# An antibody Fv against the doublecortin domain of oxygen-regulated protein 1

The target is a doublecortin domain of human oxygen-regulated protein 1.

Target sequence: RSLVVFRNGDPKTRRAVLLSRRVTQSFEAFLQHLTEVMQRPVVKLYATDGRRVPSLQAVILSSGAVVAAGREPFKPGNYD

Starting Fv: VH: QVQLQESGPGLVKPSETLSLTCTVSGFSSSNLTIHWVRQAPGKGLEWLGVIDPDGDTEYNTPFTSRLTISVDTSKNQFSLKLSSVTAADTAVYYCARDFVTGRLHWGQGTLVTVSS VL: EIVLTQSPDFQSVTPKEKVTITCRASQSVSKFLHWYQQKPDQSPKLLIKHTSKLVSGIPSRFSGSGSGTDFTLTINSLEAEDAATYYCQQDYSSPLTFGQGTKLEIK

Folding the sequences together gives this model.
Amino acid sequence: RSLVVFRNGDPKTRRAVLLSRRVTQSFEAFLQHLTEVMQRPVVKLYATDGRRVPSLQAVILSSGAVVAAGREPFKPGNYD
Amino acid sequence: QVQLQESGPGLVKPSETLSLTCTVSGFSSSNLTIHWVRQAPGKGLEWLGVIDPDGDTEYNTPFTSRLTISVDTSKNQFSLKLSSVTAADTAVYYCARDFVTGRLHWGQGTLVTVSS
Amino acid sequence: EIVLTQSPDFQSVTPKEKVTITCRASQSVSKFLHWYQQKPDQSPKLLIKHTSKLVSGIPSRFSGSGSGTDFTLTINSLEAEDAATYYCQQDYSSPLTFGQGTKLEIK
Repeated sequence: RSLVVFRNGDPKTRRAVLLSRRVTQSFEAFLQHLTEVMQRPVVKLYATDGRRVPSLQAVILSSGAVVAAGREPFKPGNYD
Repeated sequence: QVQLQESGPGLVKPSETLSLTCTVSGFSSSNLTIHWVRQAPGKGLEWLGVIDPDGDTEYNTPFTSRLTISVDTSKNQFSLKLSSVTAADTAVYYCARDFVTGRLHWGQGTLVTVSS
Repeated sequence: EIVLTQSPDFQSVTPKEKVTITCRASQSVSKFLHWYQQKPDQSPKLLIKHTSKLVSGIPSRFSGSGSGTDFTLTINSLEAEDAATYYCQQDYSSPLTFGQGTKLEIK
């Protein structure tokens, strides 16, 4: 199972991330993994329409795409 | 076009609480990430903490027991409270808008002097 | 915490000369290193974001380079108005940290 991760404010920067049990042991562990993958701090996740994705359960139930952000506001864009 | 203006008492006595406000114009405070940074006279810049649009905060480790950062969206104002101040807390205090991932656009700053 | 060390602390410079300021990080910050200019009695102003991206409205004589742990701010053909203190800042890891500053003065 994989998740497409976009960089907030930059829809052209995307990464495919495998949802393994190792990186999904906690939401905090997952955000740390995304920080390494995206090579920038990831503190918050959003759906492509800007709704908060506040937990691993919300990631798993998602459409398979999230927008990774630090503490800056969500920036609308064409996250396809 | 976003403007930030710090205001505060100028002088605070030791052991009391320093209280500052940052008034925002040009944008709603509910859509801003605001950092607080200070600069002691003749010294460098020291990051204090941040509040994001969800109201979540993070504080620099030396300040976690004394610092509170908050927002009042009805007044379009951010606040900083620093308790138990000493002369070491004398500085110019800035609020700064985070444009994307920690790149800052700063207010004018306000000097706070801690003295008897 | 990531310590940023600038060099030099102070430099007296003749107008029209090229000036180079360095910033070394204690661990990699990737490209998440920014440069600010602070003139006396003013707040810092962002010059360069993400190592090398010039902010709109900043003169093209300013440029930045580097990656990882070693970064450089360059001012080609210094002008009198460039007399200021310059800071590097990283936002790769919390807490945000700044270099100690480099003060440039005009001879």

Numbering runs sequentially along each chain, not by an antibody scheme. Every structure and binding outcome here is a computer prediction, not a measurement.

The starting Fv sets an acidic CDR-H2 against a basic patch. Heavy-chain Asp52, Asp54 and Asp56 all form salt bridges with target Lys44. Heavy-chain Asp54 also reaches target Arg52, while heavy-chain Thr33, Asp52 and Glu58 hold target Arg71. Light-chain Phe32 and Tyr92 rest against a target loop at Gln39 and Arg40.

## Step 1

Heavy-chain glutamate 58, paired with target Arg71, goes to aspartate. Predicted affinity is about the same, so the glutamate stays. The shorter acid keeps the salt bridge, suggesting some latitude in reach.

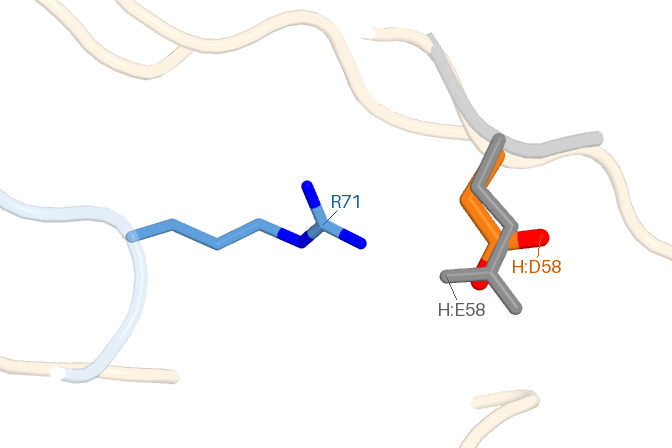
Heavy-chain glutamate 58 (gray) to aspartate (orange), with target Arg71 (blue). These views use one predicted model apiece and draw its polar contacts as dashes; some don't hold up in repeat predictions, and the text doesn't count them.

## Step 2

Heavy-chain aspartate 54, bridging target Lys44 and Arg52, goes to glutamate. Light-chain tyrosine 92, on target Gln39 and Arg40, goes to tryptophan, and light-chain proline 95, without lasting contact, to arginine. The calculation has no clear preference. The glutamate trades target Arg52 for a hydrogen bond to Tyr46, the tryptophan lies on target Gln32, Thr35 and Glu36, and the arginine finds no partner.

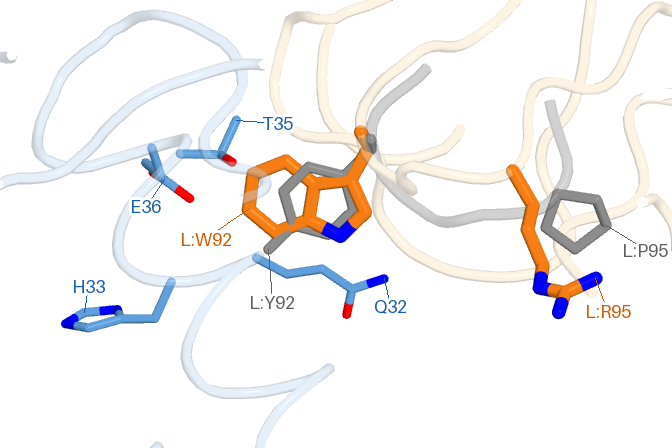
Light-chain tyrosine 92 to tryptophan and proline 95 to arginine, with target Gln32, His33, Thr35 and Glu36.

## Step 3

Heavy-chain threonine 33, hydrogen-bonded to target Arg71's backbone, goes to isoleucine. Light-chain serine 30, grazing target Gln39, goes to asparagine, and light-chain tyrosine 92 to phenylalanine. This variant is predicted to bind more weakly. It has no reliable pose, so contacts cannot identify the cause.

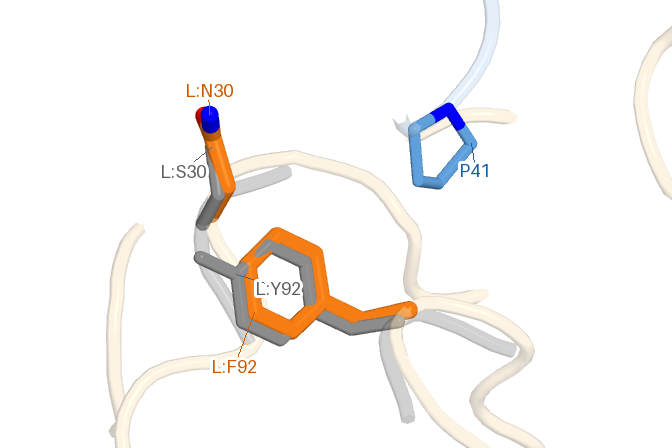
Light-chain tyrosine 92 to phenylalanine and serine 30 to asparagine, with target Pro41.

## Step 4

Heavy-chain asparagine 31 goes to lysine and aspartate 98 to glutamate; the originals just brush target Pro73 and Glu72, respectively. Light-chain tyrosine 92 again goes to phenylalanine. Predicted affinity hardly moves. The phenylalanine settles on target Gln32, Thr35 and Glu36, while both new heavy-chain residues remain peripheral.

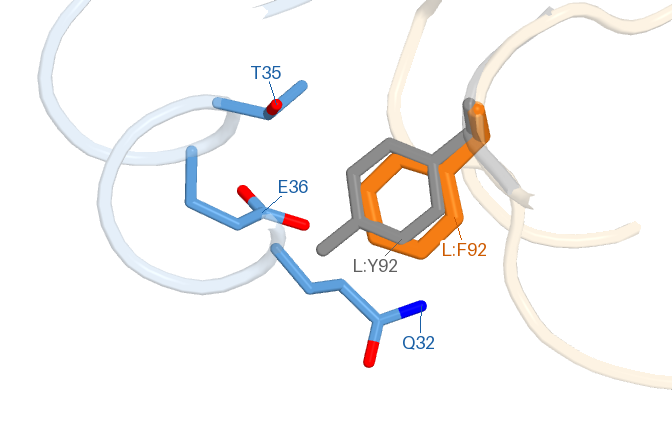
Light-chain tyrosine 92 to phenylalanine, with target Gln32, Thr35 and Glu36.

## Step 5

Light-chain aspartate 91, which scarcely reaches target Pro41, goes to tyrosine. Predicted affinity increases, and this becomes the working design. The tyrosine packs against that proline, and heavy-chain Asp54 gains a hydrogen bond to target Tyr46. An aromatic face probably suits the nonpolar proline ring better than a carboxylate does.

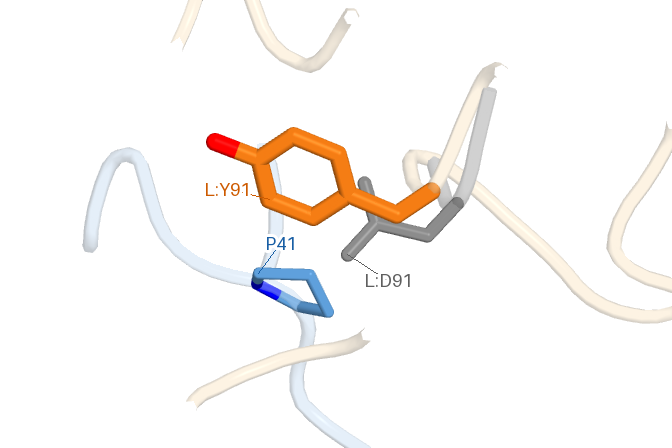
Light-chain aspartate 91 to tyrosine, with target Pro41.

## Step 6

Two heavy-chain partners of target Arg71 change, threonine 33 to isoleucine and glutamate 58 to leucine. Light-chain tyrosine 91, on target Pro41, goes to leucine. The calculation strongly disfavors the set. No dependable pose emerges, perhaps partly because the target arginine loses polar partners.

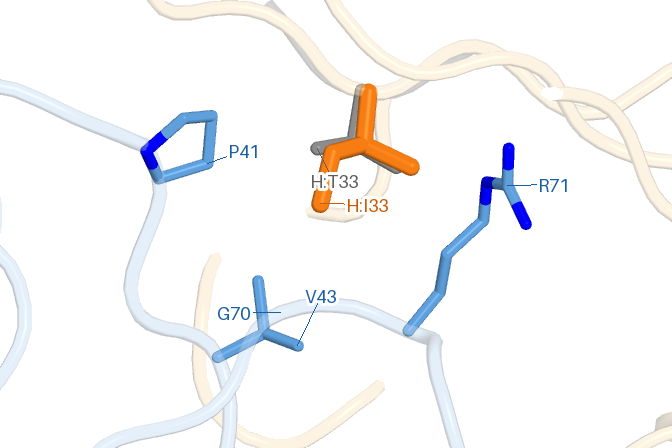
Heavy-chain threonine 33 to isoleucine, with target Pro41, Val43, Gly70 and Arg71.

## Step 7

Heavy-chain threonine 33 goes to isoleucine and glutamate 58 to methionine. Light-chain tyrosine 92, which in the working design covers target Thr35 and hydrogen-bonds to Gln32 and Glu36, goes to phenylalanine. Predicted affinity decreases sharply. The pose is uncertain; each substitution removes a polar contact, and the losses may add up.

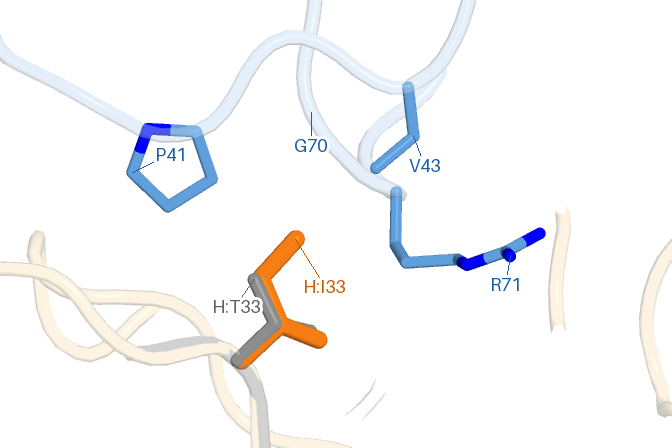
Heavy-chain threonine 33 to isoleucine, with target Pro41, Val43, Gly70 and Arg71.

## Step 8

Heavy-chain asparagine 31, near target Pro73, goes to threonine, alongside light-chain tyrosine 91 to threonine and tyrosine 92 to phenylalanine. Little change in affinity is expected. Packing on target Pro41 fades, but new hydrogen bonds may compensate: light-chain Lys31 to target Gln39, and light-chain Ser93 to target Glu28 and Gln32.

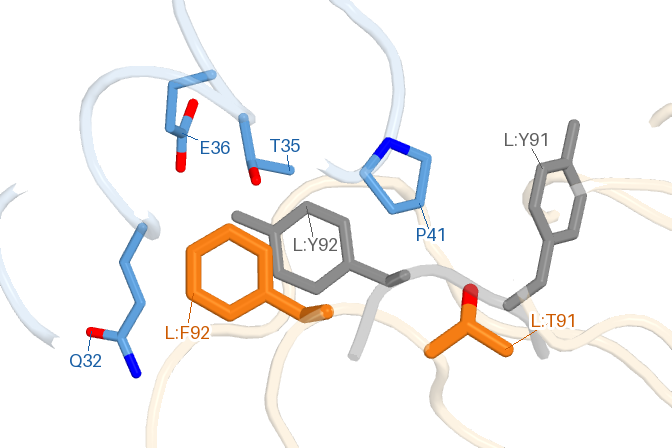
Light-chain tyrosine 92 to phenylalanine and tyrosine 91 to threonine, with target Gln32, Thr35, Glu36 and Pro41.

## Step 9

Heavy-chain threonine 33 to isoleucine and glutamate 58 to leucine return, both at target Arg71. Heavy-chain leucine 104, without stable contact, goes to aspartate. Predicted affinity is roughly level. The Fv docks differently, however, with heavy-chain Leu58 on target Pro73, so this says little about what the original pose tolerates.

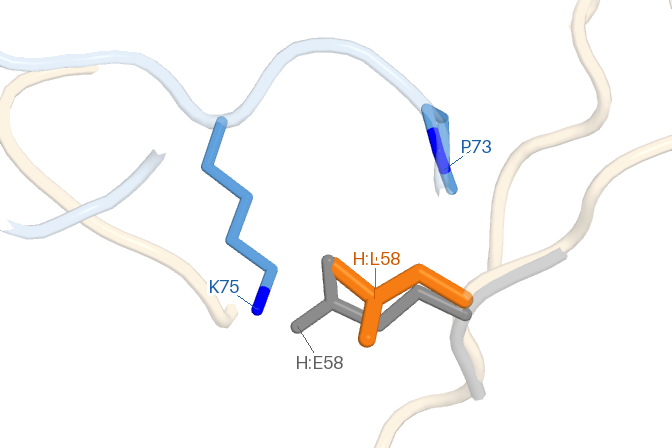
Heavy-chain glutamate 58 to leucine, with target Pro73 and Lys75.

## Step 10

Light-chain phenylalanine 32, against target Thr35, Gln39, Arg40 and Pro41, goes to leucine, as does light-chain tyrosine 92. Heavy-chain asparagine 31 goes to phenylalanine. The set is neither favored nor disfavored by the calculation. Both leucines touch less of the target, possibly offset by a new hydrogen bond from light-chain His50 to target Gln39.

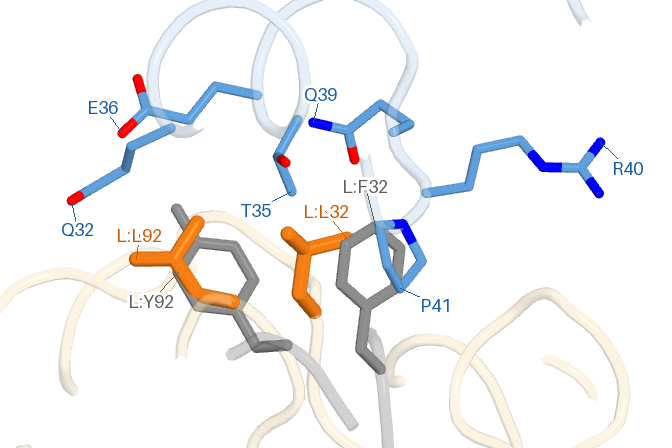
Light-chain tyrosine 92 and phenylalanine 32 to leucine, with target Gln32, Thr35, Glu36, Gln39, Arg40 and Pro41.

## Step 11

Heavy-chain threonine 33, on target Arg71, goes to isoleucine alone. Predicted affinity holds about steady. Isoleucine gives up the backbone hydrogen bond but still lies against the arginine. That bond appears dispensable, and this substitution alone does not account for the earlier losses.

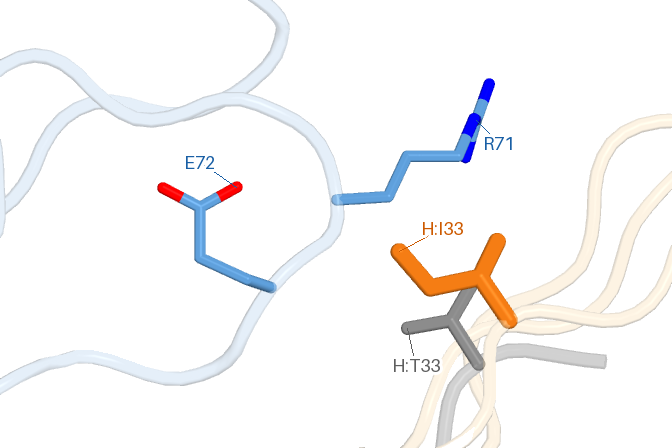
Heavy-chain threonine 33 to isoleucine, with target Arg71 and Glu72.

## Step 12

Heavy-chain phenylalanine 99, which has no persistent target contact, goes to leucine. The variant is predicted to bind about as tightly. The leucine is equally unengaged, and new hydrogen bonds from heavy-chain Thr101 to target Arg71 and Glu72 bring no evident benefit.

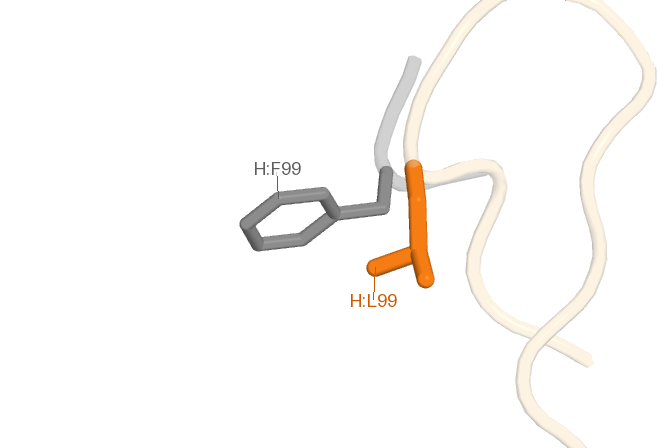
Heavy-chain phenylalanine 99 to leucine, with no target residue close enough to draw.

## Step 13

In the heavy chain, asparagine 31 goes to phenylalanine, threonine 33 to methionine, and aspartate 56, now bridging target Lys44 and Arg52, to lysine. The combination is expected to reduce affinity greatly. No convincing pose remains. Repulsion between the new lysine and the basic patch is plausible, though that substitution is not tested alone.

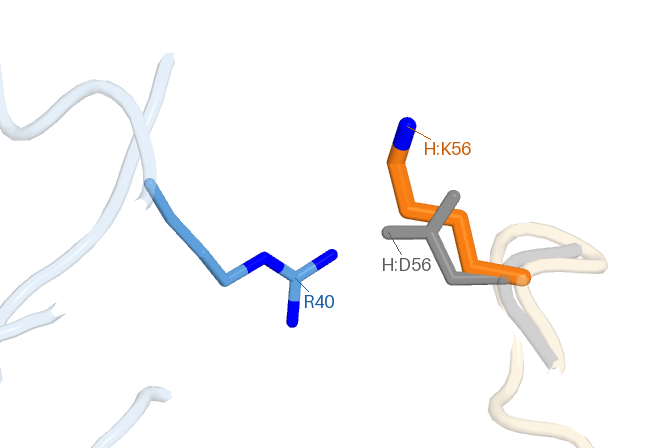
Heavy-chain aspartate 56 to lysine, with target Arg40.

## Step 14

Light-chain tyrosine 91, on target Pro41, reverts to aspartate, together with light-chain tyrosine 92 to phenylalanine and heavy-chain threonine 33 to isoleucine. Much weaker binding is predicted, and the Fv cannot be placed reliably. Undoing step 5 probably contributes, but heavy-chain Ile33 with light-chain Phe92 also accompanies the uncertain poses of steps 3 and 7.

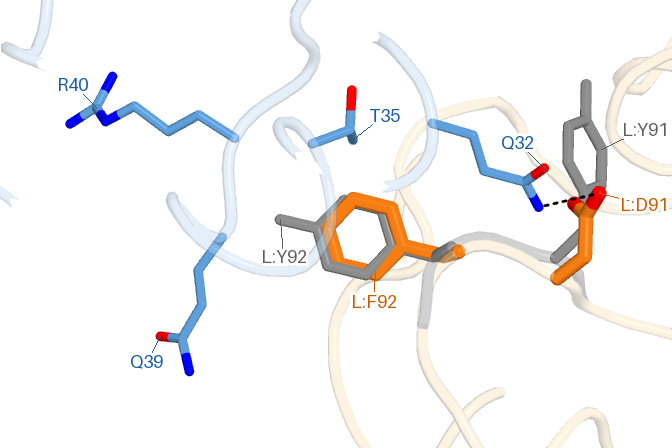
Light-chain tyrosine 92 to phenylalanine and tyrosine 91 to aspartate, with target Gln32, Thr35, Gln39 and Arg40.

## Step 15

Heavy-chain asparagine 31, at the edge of target Pro73, goes to histidine. Predicted affinity is essentially unchanged. Histidine also just skims the proline, consistent with a permissive rim position.

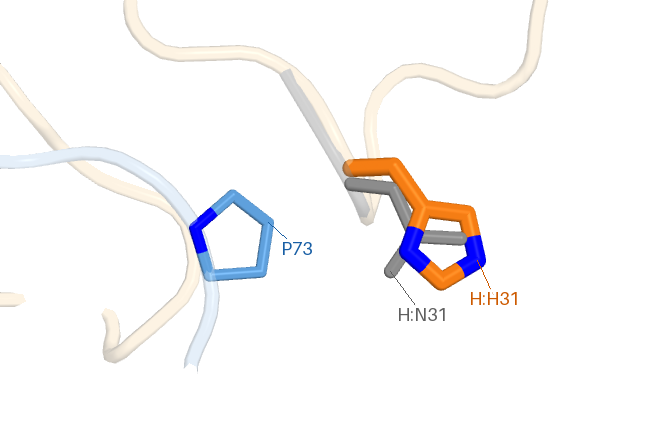
Heavy-chain asparagine 31 to histidine, with target Pro73.

## Step 16

Heavy-chain threonine 101, now on target Pro41, goes to tyrosine, and heavy-chain threonine 33 to isoleucine. Light-chain tyrosine 92, on target Gln32, Thr35 and Glu36, goes to tryptophan. The calculation slightly favors the set, and all three enter the working design.

The new tyrosine covers target Arg40 and Pro41 and hydrogen-bonds to that arginine. The tryptophan keeps its predecessor's packing partners, its backbone bonding to target Gln32, and the isoleucine rests on target Arg71. Added aromatic surface may explain the small gain.

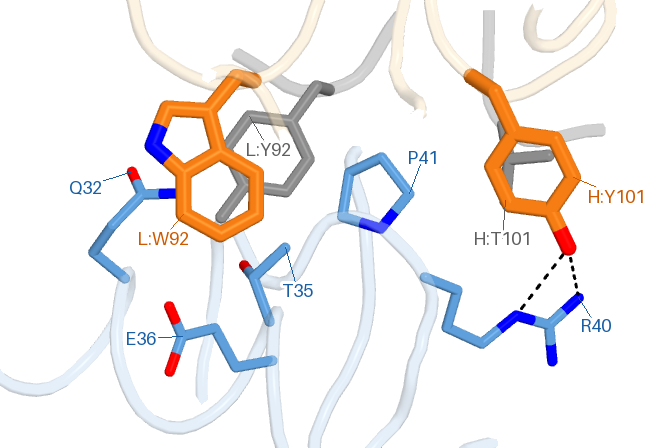
Light-chain tyrosine 92 to tryptophan and heavy-chain threonine 101 to tyrosine, with target Gln32, Thr35, Glu36, Arg40 and Pro41.

## Step 17

Heavy-chain isoleucine 33, on target Arg71, goes to lysine. Two rings on target Arg40 and Pro41 also change: heavy-chain tyrosine 101 to tryptophan and light-chain phenylalanine 32 to tyrosine. Predicted affinity decreases steeply, with no trustworthy pose. Either a positive charge beside target Arg71 or crowding by the larger side chains could be responsible.

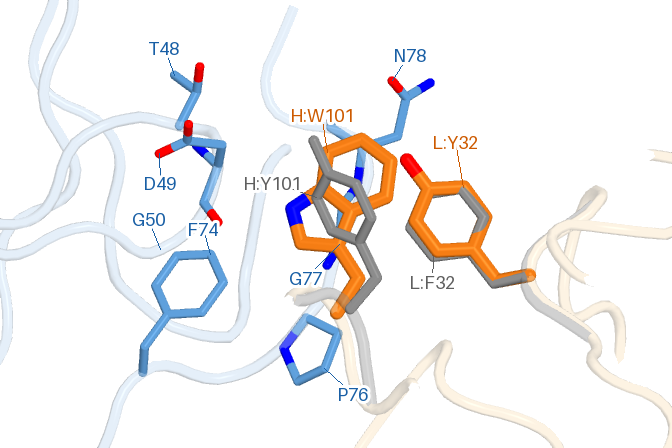
Light-chain phenylalanine 32 to tyrosine and heavy-chain tyrosine 101 to tryptophan, with target residues including Thr48, Asp49, Phe74 and Pro76.

## Step 18

Heavy-chain aspartate 54, now paired only with target Lys44, goes to glutamate. Light-chain serine 30, without a steady partner, goes to asparagine, and light-chain tyrosine 91, on target Pro41, to serine. This variant is predicted to bind more tightly and becomes the working design.

The longer acid bridges target Lys44 and Arg52 and hydrogen-bonds to Tyr46. The asparagine bonds to target Gln39, and light-chain Trp92 shifts toward target Gln39 and Arg40. Together these seem to outweigh reduced packing on target Pro41. The same glutamate comes with no net gain in step 2, so context probably matters.

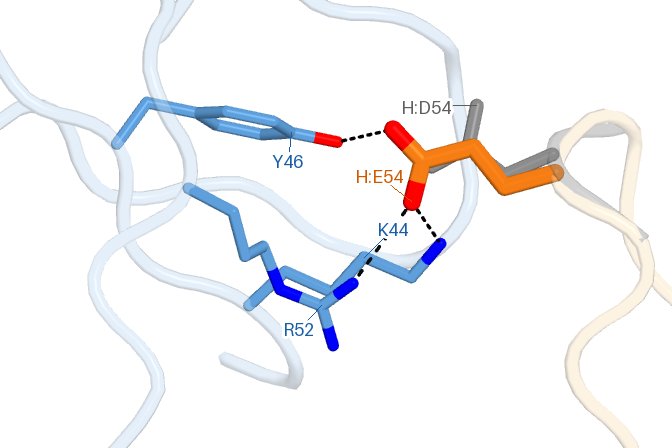
Heavy-chain aspartate 54 to glutamate, with target Lys44, Tyr46 and Arg52.

## Step 19

Heavy-chain glutamate 54, in the basic patch, reverts to aspartate, and light-chain asparagine 30, on target Gln39, to serine. Light-chain tryptophan 92, on target Thr35, Gln39 and Arg40, goes to phenylalanine. The set is heavily disfavored by the calculation.

The aspartate retains only target Lys44, the serine makes no hydrogen bond, and the phenylalanine sits on target Gln32 and Thr35. Heavy-chain Asp52 and Tyr101 also lose polar contacts with target Arg71 and Arg40, respectively, suggesting that the disturbance spreads across the interface.

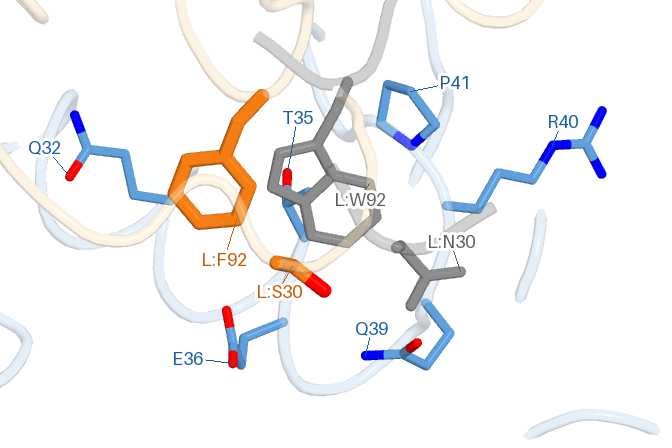
Light-chain tryptophan 92 to phenylalanine and asparagine 30 to serine, with target Gln32, Thr35, Glu36, Gln39, Arg40 and Pro41.

## The final design and what the target wants

The best design comes from step 18, carrying heavy-chain Ile33, Glu54 and Tyr101 with light-chain Asn30, Ser91 and Trp92. It is predicted to bind far more tightly than the start, with moderate confidence in the modelled interface.

Final Fv: VH: QVQLQESGPGLVKPSETLSLTCTVSGFSSSNLIIHWVRQAPGKGLEWLGVIDPEGDTEYNTPFTSRLTISVDTSKNQFSLKLSSVTAADTAVYYCARDFVYGRLHWGQGTLVTVSS VL: EIVLTQSPDFQSVTPKEKVTITCRASQSVNKFLHWYQQKPDQSPKLLIKHTSKLVSGIPSRFSGSGSGTDFTLTINSLEAEDAATYYCQQSWSSPLTFGQGTKLEIK

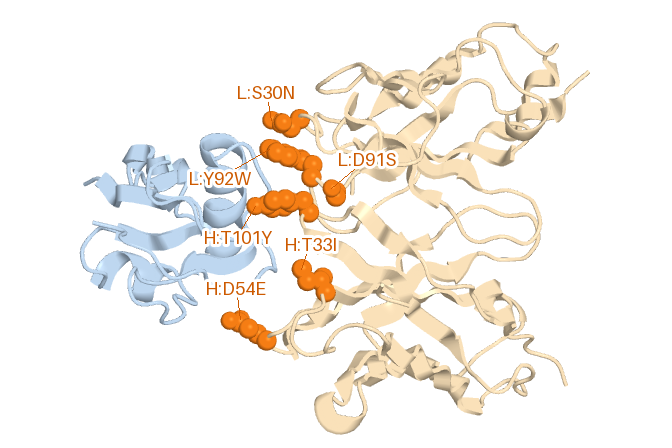
The final complex, with the target pale blue, the binder pale orange and side chains that differ from the start as orange spheres.

The predictions favor acids at heavy-chain 52, 54, 56 and 58 facing target Lys44, Arg52 and Arg71, with glutamate at 54 in the final setting. Around target Gln39, Arg40 and Pro41 they favor aromatic packing from heavy-chain Tyr101 and light-chain Phe32 and Trp92, plus a hydrogen bond from light-chain Asn30. At light-chain 91, tyrosine over aspartate is the only isolated gain, although the best design manages with a small, neutral serine. Heavy-chain 33 accepts either β-branched residue tried, threonine or isoleucine, against target Arg71.

The cautions all come from combined substitutions. The predictions disfavor sets that put lysine at heavy-chain 33 or 56, and every set pairing heavy-chain Ile33 with light-chain Phe92. Variants with both heavy-chain 33 and 58 nonpolar either lose the modelled pose or adopt another.